The target is an F5/8 type C domain-containing protein from Gammaproteobacteria, possibly just one domain of it.

Target sequence: MIAFVIATTGQSHAGEVSIEAANFRNTGAEQWSVNTTLKHADTGWDHYADNWRIVDENGKVIGERVLQHPHVDEQPFTRSLSVNIPTSITTVFIEAHDKKHGWTSRRLKVDLNMAKDGRLTVRP

The binder is a 116-residue nanobody, starting from: QLQLVESGGGLVQAGGSMRLSCAASGSFSLASSGWHRQAPGKQRELVAAIFGGEIYYDDSVKGRFTISRDNTKNTVYLQMNSLKVEDTAVYYCARLDPSPYGEDYWGQGTQVTVSS

Co-folded model of the target and the binder:
């Protein structure tokens, strides 16, 4: 007996990095420690999540975290960045990058006014 | 605090050779480390890395550049041969963080200028 399996896989074009969460911790005046959790089907040096960054509403880069090696088996994974965010900036975005697909079209919006006791966790 | 110090940059004619060095302060290991470069107006890009005993080279430098480590000196090197004008950039050494949450550690950079 031959069973036919209907595959519904044609509509998903996976390849962009998924930004799963970010944790912001104020470490002084305008200084923040940011932990960003990413998920990506890393396969090796030719295709892996290699960067994430924090941008303002105009796309100006506030900080950039280079991801220096593939994470084939460590998925999802989290990396940290210490960054200065001027107090005049209350909304930022996290974007991620991989070597084949470039910067993600979806980004994680972060409203820093939502922080409590200098801490904020954001999910999509 | 970890400090990474790059040295060995300068001016060189196309076709020439140059060796960059990167040393870490204190007891910080460079067993997993890499070289990145940044040309004016471009993003910083990975050039070569040693990670878990594996060596990686960007396609633009394969066969011309060699990354190596001296275990007795805790120093990583980038030997650059057959240099091209396109190799002109600030070269940065980085320690690859073995922990999931480790901070990025970069040196101050050393300028490499390849003249035609």
């Amino acid at each position: 007996m031959i069973a036919f399996v209907i595959a519904t896989t044609g509509q998903s074009h996976a390849g962009e990095v998924s930004i799963e969460a970010a944790n912001f911790r104020n470490t002084g005046a305008e200084q923040w420690s940011v932990n960003t959790t990413l998920k990506h089907a890393d396969t090796g040096w030719d295709h892996y999540a290699d960067n994430w960054r924090i941008v303002d509403e105009n796309g100006k880069v506030i900080g950039e975290r280079v991801l220096q090696h593939p994470h084939v088996d460590e998925q999802p994974f989290t990396r940290s960045l210490s960054v200065n965010i001027p107090t005049s900036i209350t909304t930022v975005f996290i974007e991620a990058h991989d070597k084949k697909h470039g910067w993600t079209s979806r980004r994680l919006k972060v409203d820093l006014n939502m922080a409590k006791d200098g801490r904020l966790t954001v999910r999509p | 605090q970890l400090q990474l110090v790059e040295s060995g940059g300068g001016l060189v004619q196309a076709g020439g050779s140059m060796r960059l060095s990167c040393a870490a302060s204190g007891s910080f290991s460079l067993a997993s480390s890499g070289w990145h470069r940044q040309a004016p107006g471009k993003q910083r890009e990975l050039v070569a890395a040693i990670f878990g005993g594996e060596i990686y080279y960007d396609d633009s430098v394969k066969g011309r550049f060699t990354i190596s480590r001296d275990n007795t000196k805790n120093t990583v090197y980038l030997q650059m041969n057959s240099l091209k004008v396109e190799d002109t950039a600030v070269y940065y050494c980085a320690r690859l963080d073995p922990s999931p949450y480790g901070e990025d550690y970069w040196g101050q950079g050393t300028q490499v200028t390849v003249s035609s």

The target's site combines strand residues Asn35, Arg65, Val66 and Thr78 through Ser82 with loop residues Trp45, Tyr48, Gln68 and His69. Numbering runs sequentially along each chain, not by an antibody scheme. Every structure and outcome here is computed, with nothing measured in a laboratory.

Each variant edits the working design, meaning the best binder so far. CDR1, CDR2 and CDR3 are the binder's variable loops.

## Variant 1

Problem: Binder Phe51, in CDR2, rests against target Trp45 and His69. Binder Asp104, in CDR3, forms a salt bridge with target Arg65 and a hydrogen bond with target Gln68. With Phe51Leu and Asp104Trp, would predicted binding get stronger?

Solution: No, it is predicted to weaken. The variant cannot be placed reliably on the target. Losing either the aromatic ring or the charge pair could be responsible.

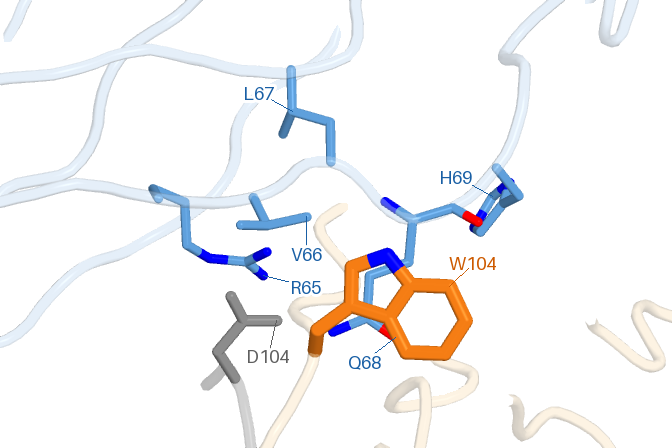
Asp104Trp laid onto the earlier design's pose, with the old side chain gray, the new one orange and target residues Arg65 through His69 blue. Dashes in these pictures mark polar contacts in a single prediction; the description keeps to bonds found in a majority of the models.

## Variant 2

Problem: Binder Glu54, in CDR2, only grazes target Trp45. What does Glu54Lys do to predicted affinity?

Solution: It leaves predicted affinity about the same, and the edit is not kept. The lysine finds no lasting partner, while contacts elsewhere shift. This position probably lies too near the interface's edge for its charge to matter.

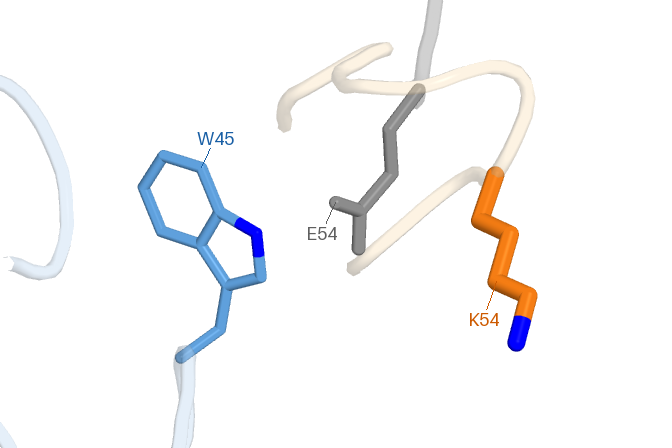
Glu54Lys beside target Trp45.

## Variant 3

Problem: Binder Tyr56, in CDR2, lies against target Trp45 and hydrogen-bonds to target Lys99. Is the Tyr56His variant expected to bind less or more avidly than the working design?

Solution: More avidly, by prediction, so Tyr56His is carried forward. Histidine keeps the tryptophan contact without the bond to lysine, and binder Glu103 settles against target Ser80. A smaller flat ring may fit better here.

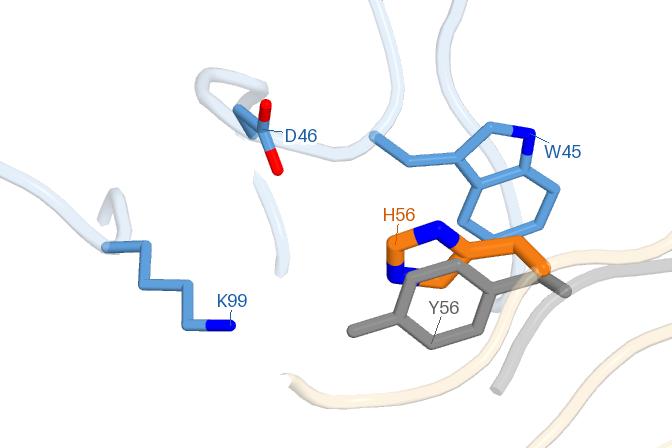
Tyr56His with target Trp45, Asp46 and Lys99.

## Variant 4

Problem: In CDR3, binder Ala94 brushes target Gln68, while binder Tyr101 leans on target Thr78 and makes a backbone hydrogen bond with target Ser80. Where does Ala94Val with Tyr101Phe stand in predicted binding?

Solution: Behind the working design. No dependable model of the complex emerges, so the contacts cannot show whether the added bulk or the missing hydroxyl is responsible.

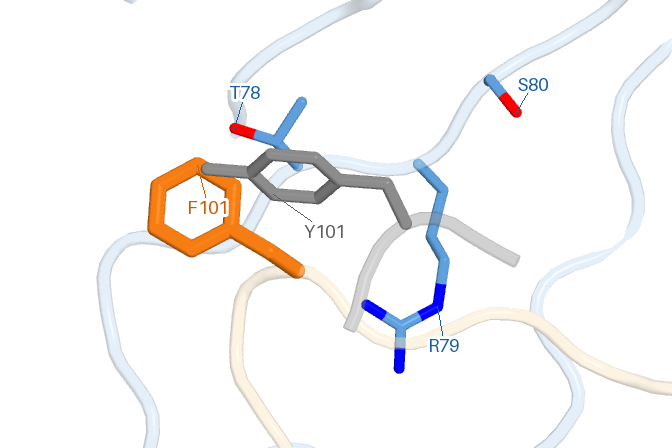
Tyr101Phe with target Thr78, Arg79 and Ser80.

## Variant 5

Problem: Binder Glu54 now hydrogen-bonds to target Trp45. Binder Glu103 touches target Ser80 and hydrogen-bonds to target Ser82. Is a variant with Glu54Lys and Glu103Asn predicted to bind more tightly?

Solution: No, about as tightly in the model, and neither edit is kept. These hydrogen bonds disappear, and the asparagine only skims target Arg65 and Ser80. Neither glutamate seems essential.

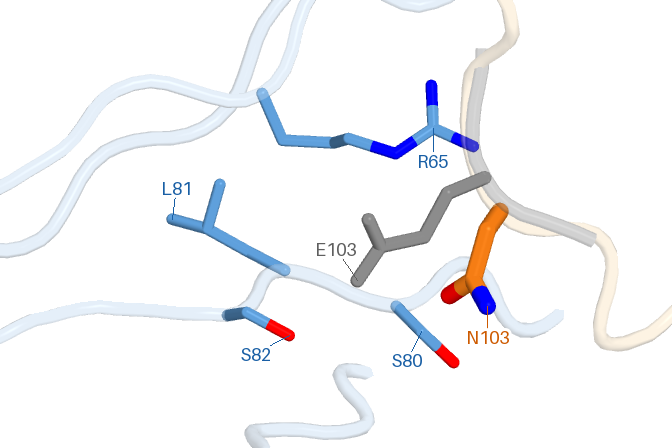
Glu103Asn with target Arg65 and Ser80 through Ser82.

## Variant 6

Problem: Binder Phe51 contacts target Trp45 and His69, and binder Glu103 contacts target Ser80 and Ser82. If the binder carried Phe51Ser and Glu103Tyr, would modelled binding strengthen?

Solution: No, it is expected to weaken. The tyrosine lies along target Ser80 through Ser82 and hydrogen-bonds to target Ser33, but the new serine scarcely reaches target His69, and binder Ala49 leaves target Trp45. Lost packing against the target's loops may outweigh the gains, though the edits are not separated.

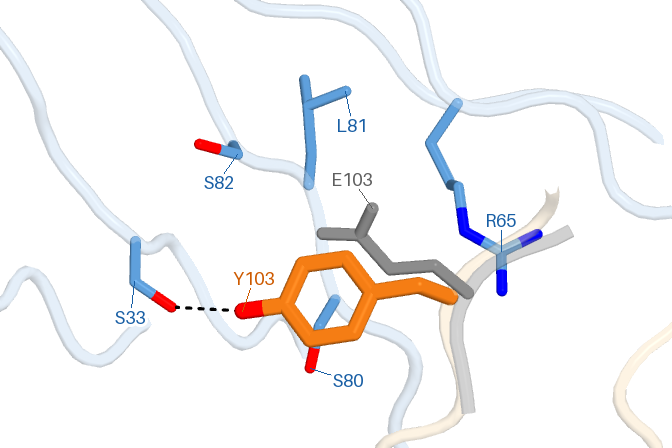
Glu103Tyr with target Ser33, Arg65 and Ser80 through Ser82.

## Variant 7

Problem: The ring of binder Phe51 spans target Trp45 and His69. What does Phe51Asp alone do to computed affinity?

Solution: It reduces computed affinity. Aspartate retains only a faint contact with target Trp45. A short, charged side chain is probably a poor substitute for a broad, nonpolar surface beside these rings.

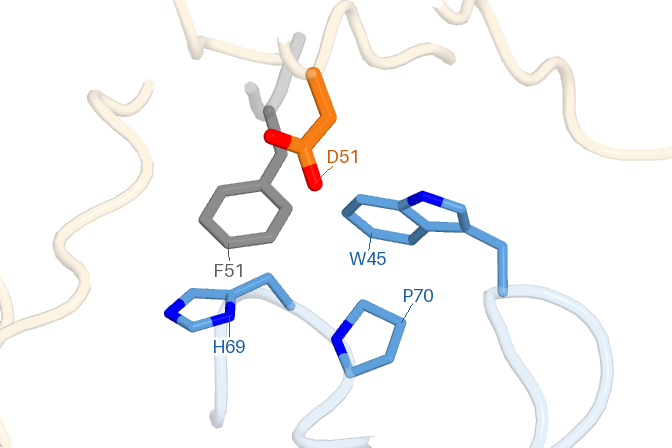
Phe51Asp with target Trp45, His69 and Pro70.

## Variant 8

Problem: Binder Leu96, in CDR3, sits against target Gln68 and His69. Is the Leu96Asp variant predicted to bind less or more avidly?

Solution: More avidly in the model, and Leu96Asp joins the working design. Aspartate preserves the packing and adds a hydrogen bond to target His69. Binder His36, in the framework, gains one to target Gln68, although binder Phe51 leaves target Trp45. This polar patch appears to reward a partner that can accept hydrogen bonds.

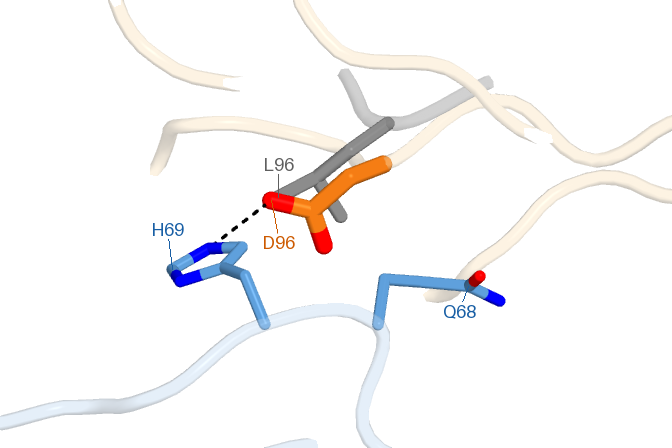
Leu96Asp with target Gln68 and His69.

## Variant 9

Problem: In CDR3, binder Pro98 has no consistent target contact, while binder Gly102 makes backbone hydrogen bonds with target Arg65 and Ser80. Where does Pro98Tyr with Gly102Pro stand in predicted binding?

Solution: Ahead of the working design, so both edits are kept. The tyrosine has no stable partner either. The new proline preserves the backbone bonds and presses against target Arg79, which gains a salt bridge with binder Asp96. Binder Asp96 and Asp104 lose their hydrogen bonds to target His69 and Gln68, respectively. Proline may brace the loop in a useful shape, but this variant cannot divide the credit.

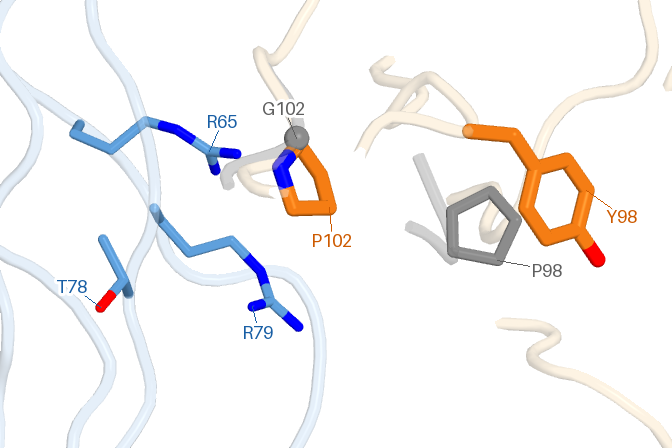
Gly102Pro and Pro98Tyr with target Arg65, Thr78 and Arg79.

## Variant 10

Problem: Binder Pro102 touches target Arg79 and bonds through its backbone to target Arg65 and Ser80. Is the Pro102Asn variant expected to bind more tightly?

Solution: No, less tightly by prediction. Asparagine keeps the backbone bonds and adds a hydrogen bond to target Arg65, but the packing on target Arg79 goes, as do binder Asp96's salt bridges to these arginines. Proline's shape seems worth more than the added bond.

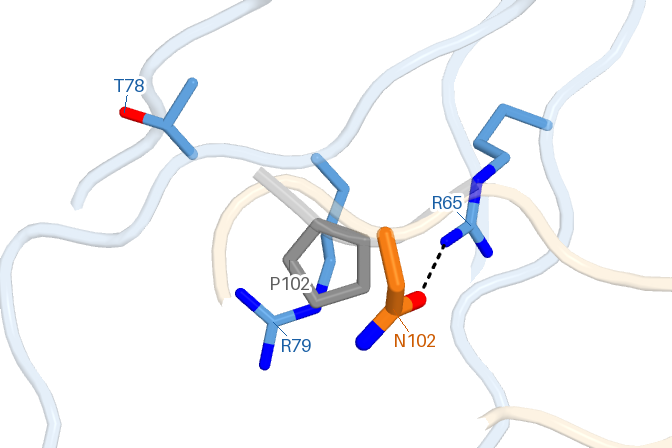
Pro102Asn with target Arg65, Thr78 and Arg79.

## Variant 11

Problem: Binder Pro102 offers target Arg79 a nonpolar ring. If the binder carried Pro102Leu, would predicted binding get stronger?

Solution: No, it is predicted to weaken. The backbone bonds survive and new contacts form elsewhere, but leucine does not reproduce the packing against target Arg79. Together with the asparagine result, this suggests that the rigid ring matters more than nonpolar character alone.

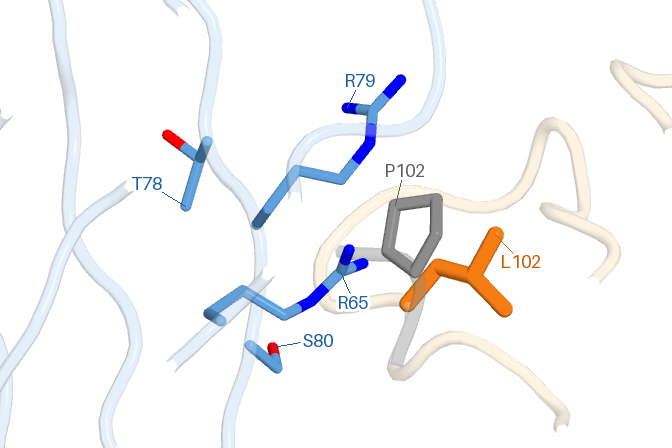
Pro102Leu with target Arg65 and Thr78 through Ser80.

## Variant 12

Problem: Binder Glu54 hydrogen-bonds to target Trp45, and binder His56 rests against the same residue. What do Glu54Trp and His56Leu do to predicted affinity?

Solution: They reduce it sharply. The modelled placement is too uncertain to reveal contacts. Either the added bulk or the loss of histidine's ring could disturb the fit around target Trp45.

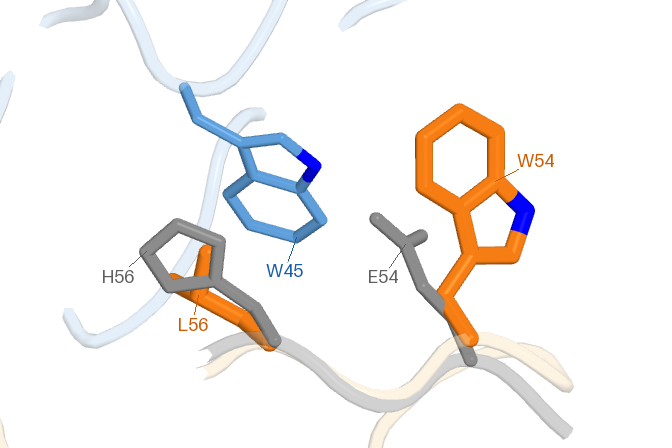
His56Leu and Glu54Trp with target Trp45.

## Variant 13

Problem: Binder Asp96 forms salt bridges with target Arg65 and Arg79 and touches target Gln68. Is the Asp96Ser variant expected to bind less or more avidly?

Solution: Far less avidly by prediction, with no trustworthy arrangement of the complex. Serine is polar but cannot form salt bridges, so the working design probably depends on a negative charge here.

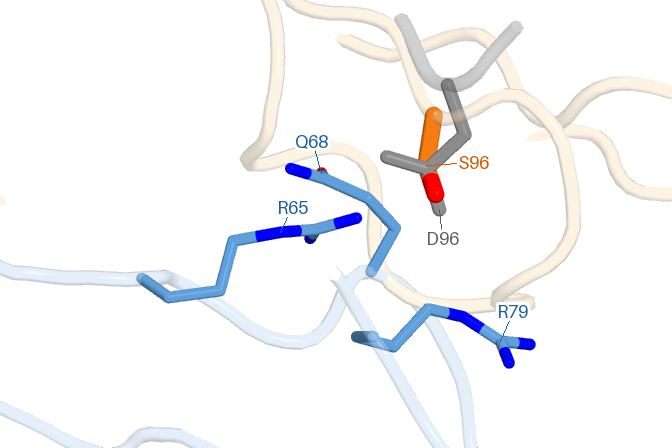
Asp96Ser laid onto the earlier design's pose, with target Arg65, Gln68 and Arg79.

## Variant 14

Problem: Binder Phe51 lies against target His69, and binder Asp104 pairs its charge with target Arg65. Where does Phe51Gly with Asp104Arg stand in modelled binding?

Solution: Far behind the working design. Glycine holds no lasting contact. The new arginine reaches target Val66 and Gln68 but puts positive charge beside target Arg65, and binder Asp96 loses its bridge to target Arg79. Repulsion and lost packing may both contribute.

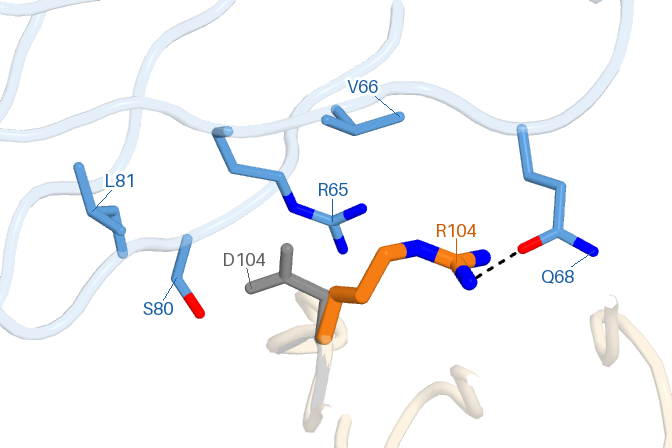
Asp104Arg with target Arg65, Val66, Gln68, Ser80 and Leu81.

## Variant 15

Problem: Binder Ser32, in CDR1, lightly contacts target Gln68 and His69. Is the Ser32Tyr variant predicted to bind more tightly?

Solution: No, far less tightly in the model. Tyrosine packs against these residues, but binder His36 loses its hydrogen bond to target Gln68, and binder Asp96 loses its packing there and its bridge to target Arg65. The large ring seems to displace more valuable interactions.

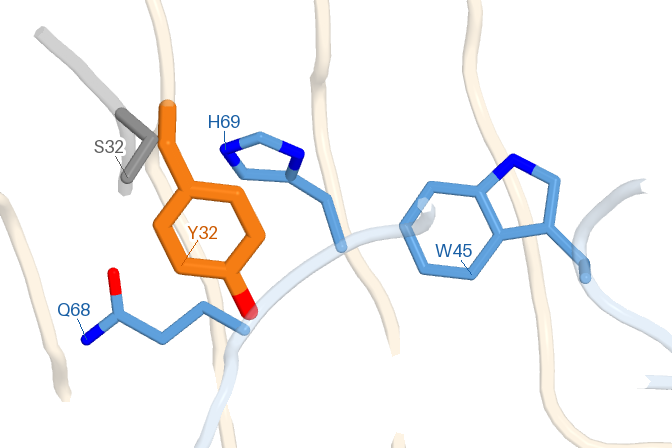
Ser32Tyr with target Trp45, Gln68 and His69.

## Variant 16

Problem: Binder His56 touches target Trp45, and binder Asp104 forms a salt bridge with target Arg65. With His56Phe and Asp104Tyr, would computed binding get stronger?

Solution: No, it is expected to weaken. Phenylalanine still meets the tryptophan, and tyrosine contacts target Arg65, Val66 and Gln68. However, the salt bridge goes, along with that between binder Asp96 and target Arg79. Lost charge pairing is a plausible cause, though neither edit is tested alone.

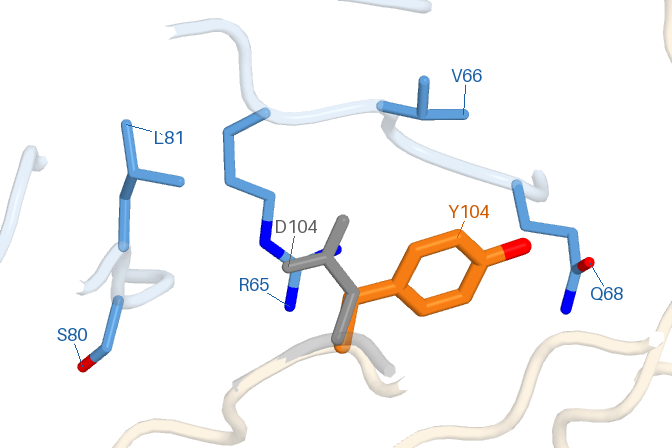
Asp104Tyr with target Arg65, Val66, Gln68, Ser80 and Leu81.

## Variant 17

Problem: Binder Glu103 hydrogen-bonds to target Ser82. What does Glu103Pro do to predicted affinity?

Solution: It greatly reduces predicted affinity. Proline only brushes target Arg65 and Ser80. Asparagine has the same sparse contacts in variant 5 and is tolerated, so contacts do not explain the drop. Proline may instead force an unsuitable backbone shape.

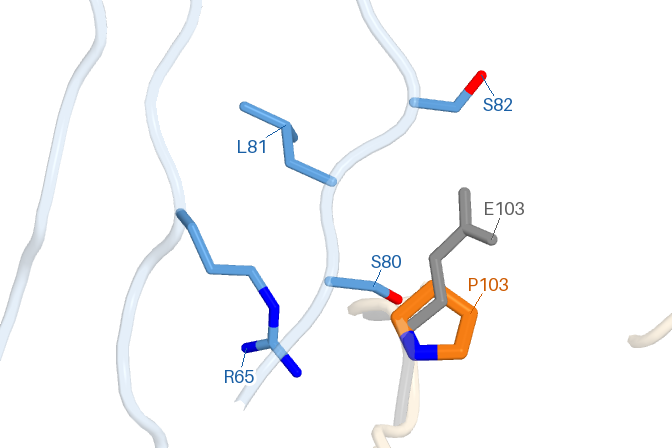
Glu103Pro with target Arg65 and Ser80 through Ser82.

## Variant 18

Problem: Binder His56 sets its ring against target Trp45. Is the His56Val variant expected to bind less or more avidly?

Solution: Much less avidly, by prediction. Valine still touches the tryptophan, so contact alone does not account for the result. Its short, branched side chain may fit less well than a flat ring.

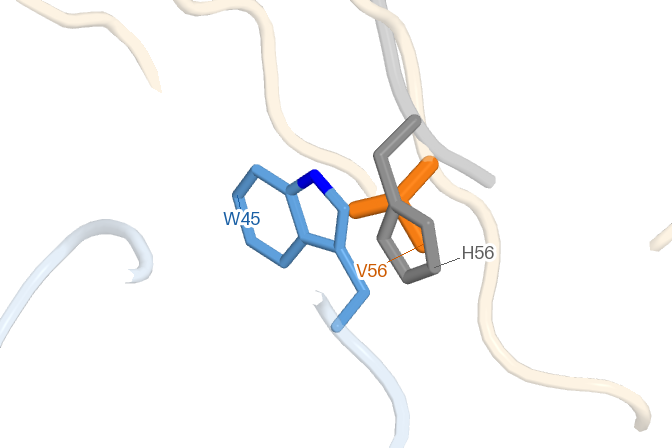
His56Val beside target Trp45.

## Variant 19

Problem: Binder Glu54 and His56 meet target Trp45 through a hydrogen bond and packing, respectively. Where does Glu54Ile with His56Leu stand in predicted binding?

Solution: Far behind the working design. Isoleucine finds no steady partner, while leucine stays against the tryptophan. Since lysine is tolerated at binder position 54 and valine is costly at 56, the lost ring is the likelier cause, although isoleucine may contribute.

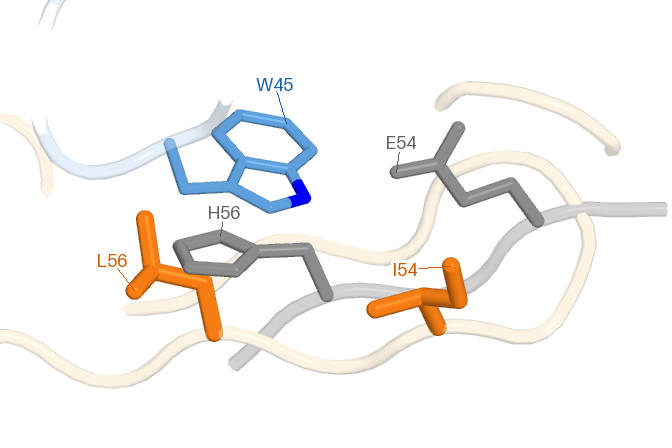
His56Leu and Glu54Ile with target Trp45.

## What this target wants

The best design is variant 9, carrying Tyr56His, Leu96Asp, Pro98Tyr and Gly102Pro. Its predicted binding is far better than the start's, and its interface is modelled with moderate confidence.

Final sequence: QLQLVESGGGLVQAGGSMRLSCAASGSFSLASSGWHRQAPGKQRELVAAIFGGEIHYDDSVKGRFTISRDNTKNTVYLQMNSLKVEDTAVYYCARDDYSPYPEDYWGQGTQVTVSS

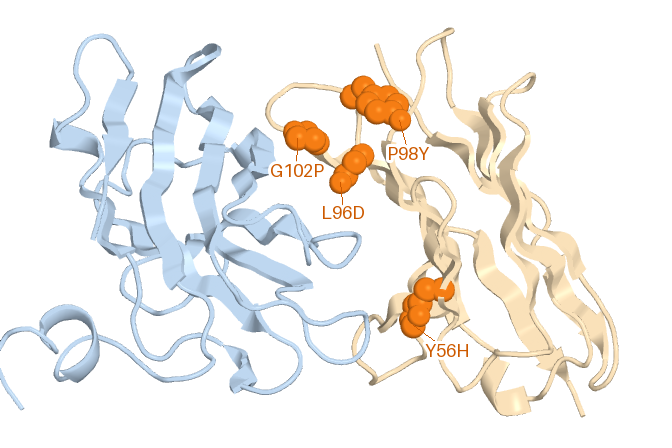
The whole final complex, with the target pale blue, the binder pale orange and side chains that differ from the start as orange spheres.

The predictions favor negative charge facing target Arg65 and Arg79. The clearest case is binder Asp96, while support for binder Asp104 comes only from paired edits. They also favor binder Pro102, which packs against target Arg79 and, like binder Tyr101, makes a backbone hydrogen bond with target Ser80.

Against the target's loops, the predictions favor flat rings: binder His56 at target Trp45, and binder Phe51 at target His69. Binder His36, Leu46, Ala49 and Trp106 also line the interface but are never edited, and the contribution of binder Tyr98 remains unresolved. Binder positions 54 and 103 appear to tolerate lysine and asparagine, respectively.

In the binder, the predictions argue against removing the negative charges at 96 and 104, shrinking 51, placing an aliphatic side chain at 56, replacing proline at 102, introducing proline at 103, or adding a bulky ring at 32.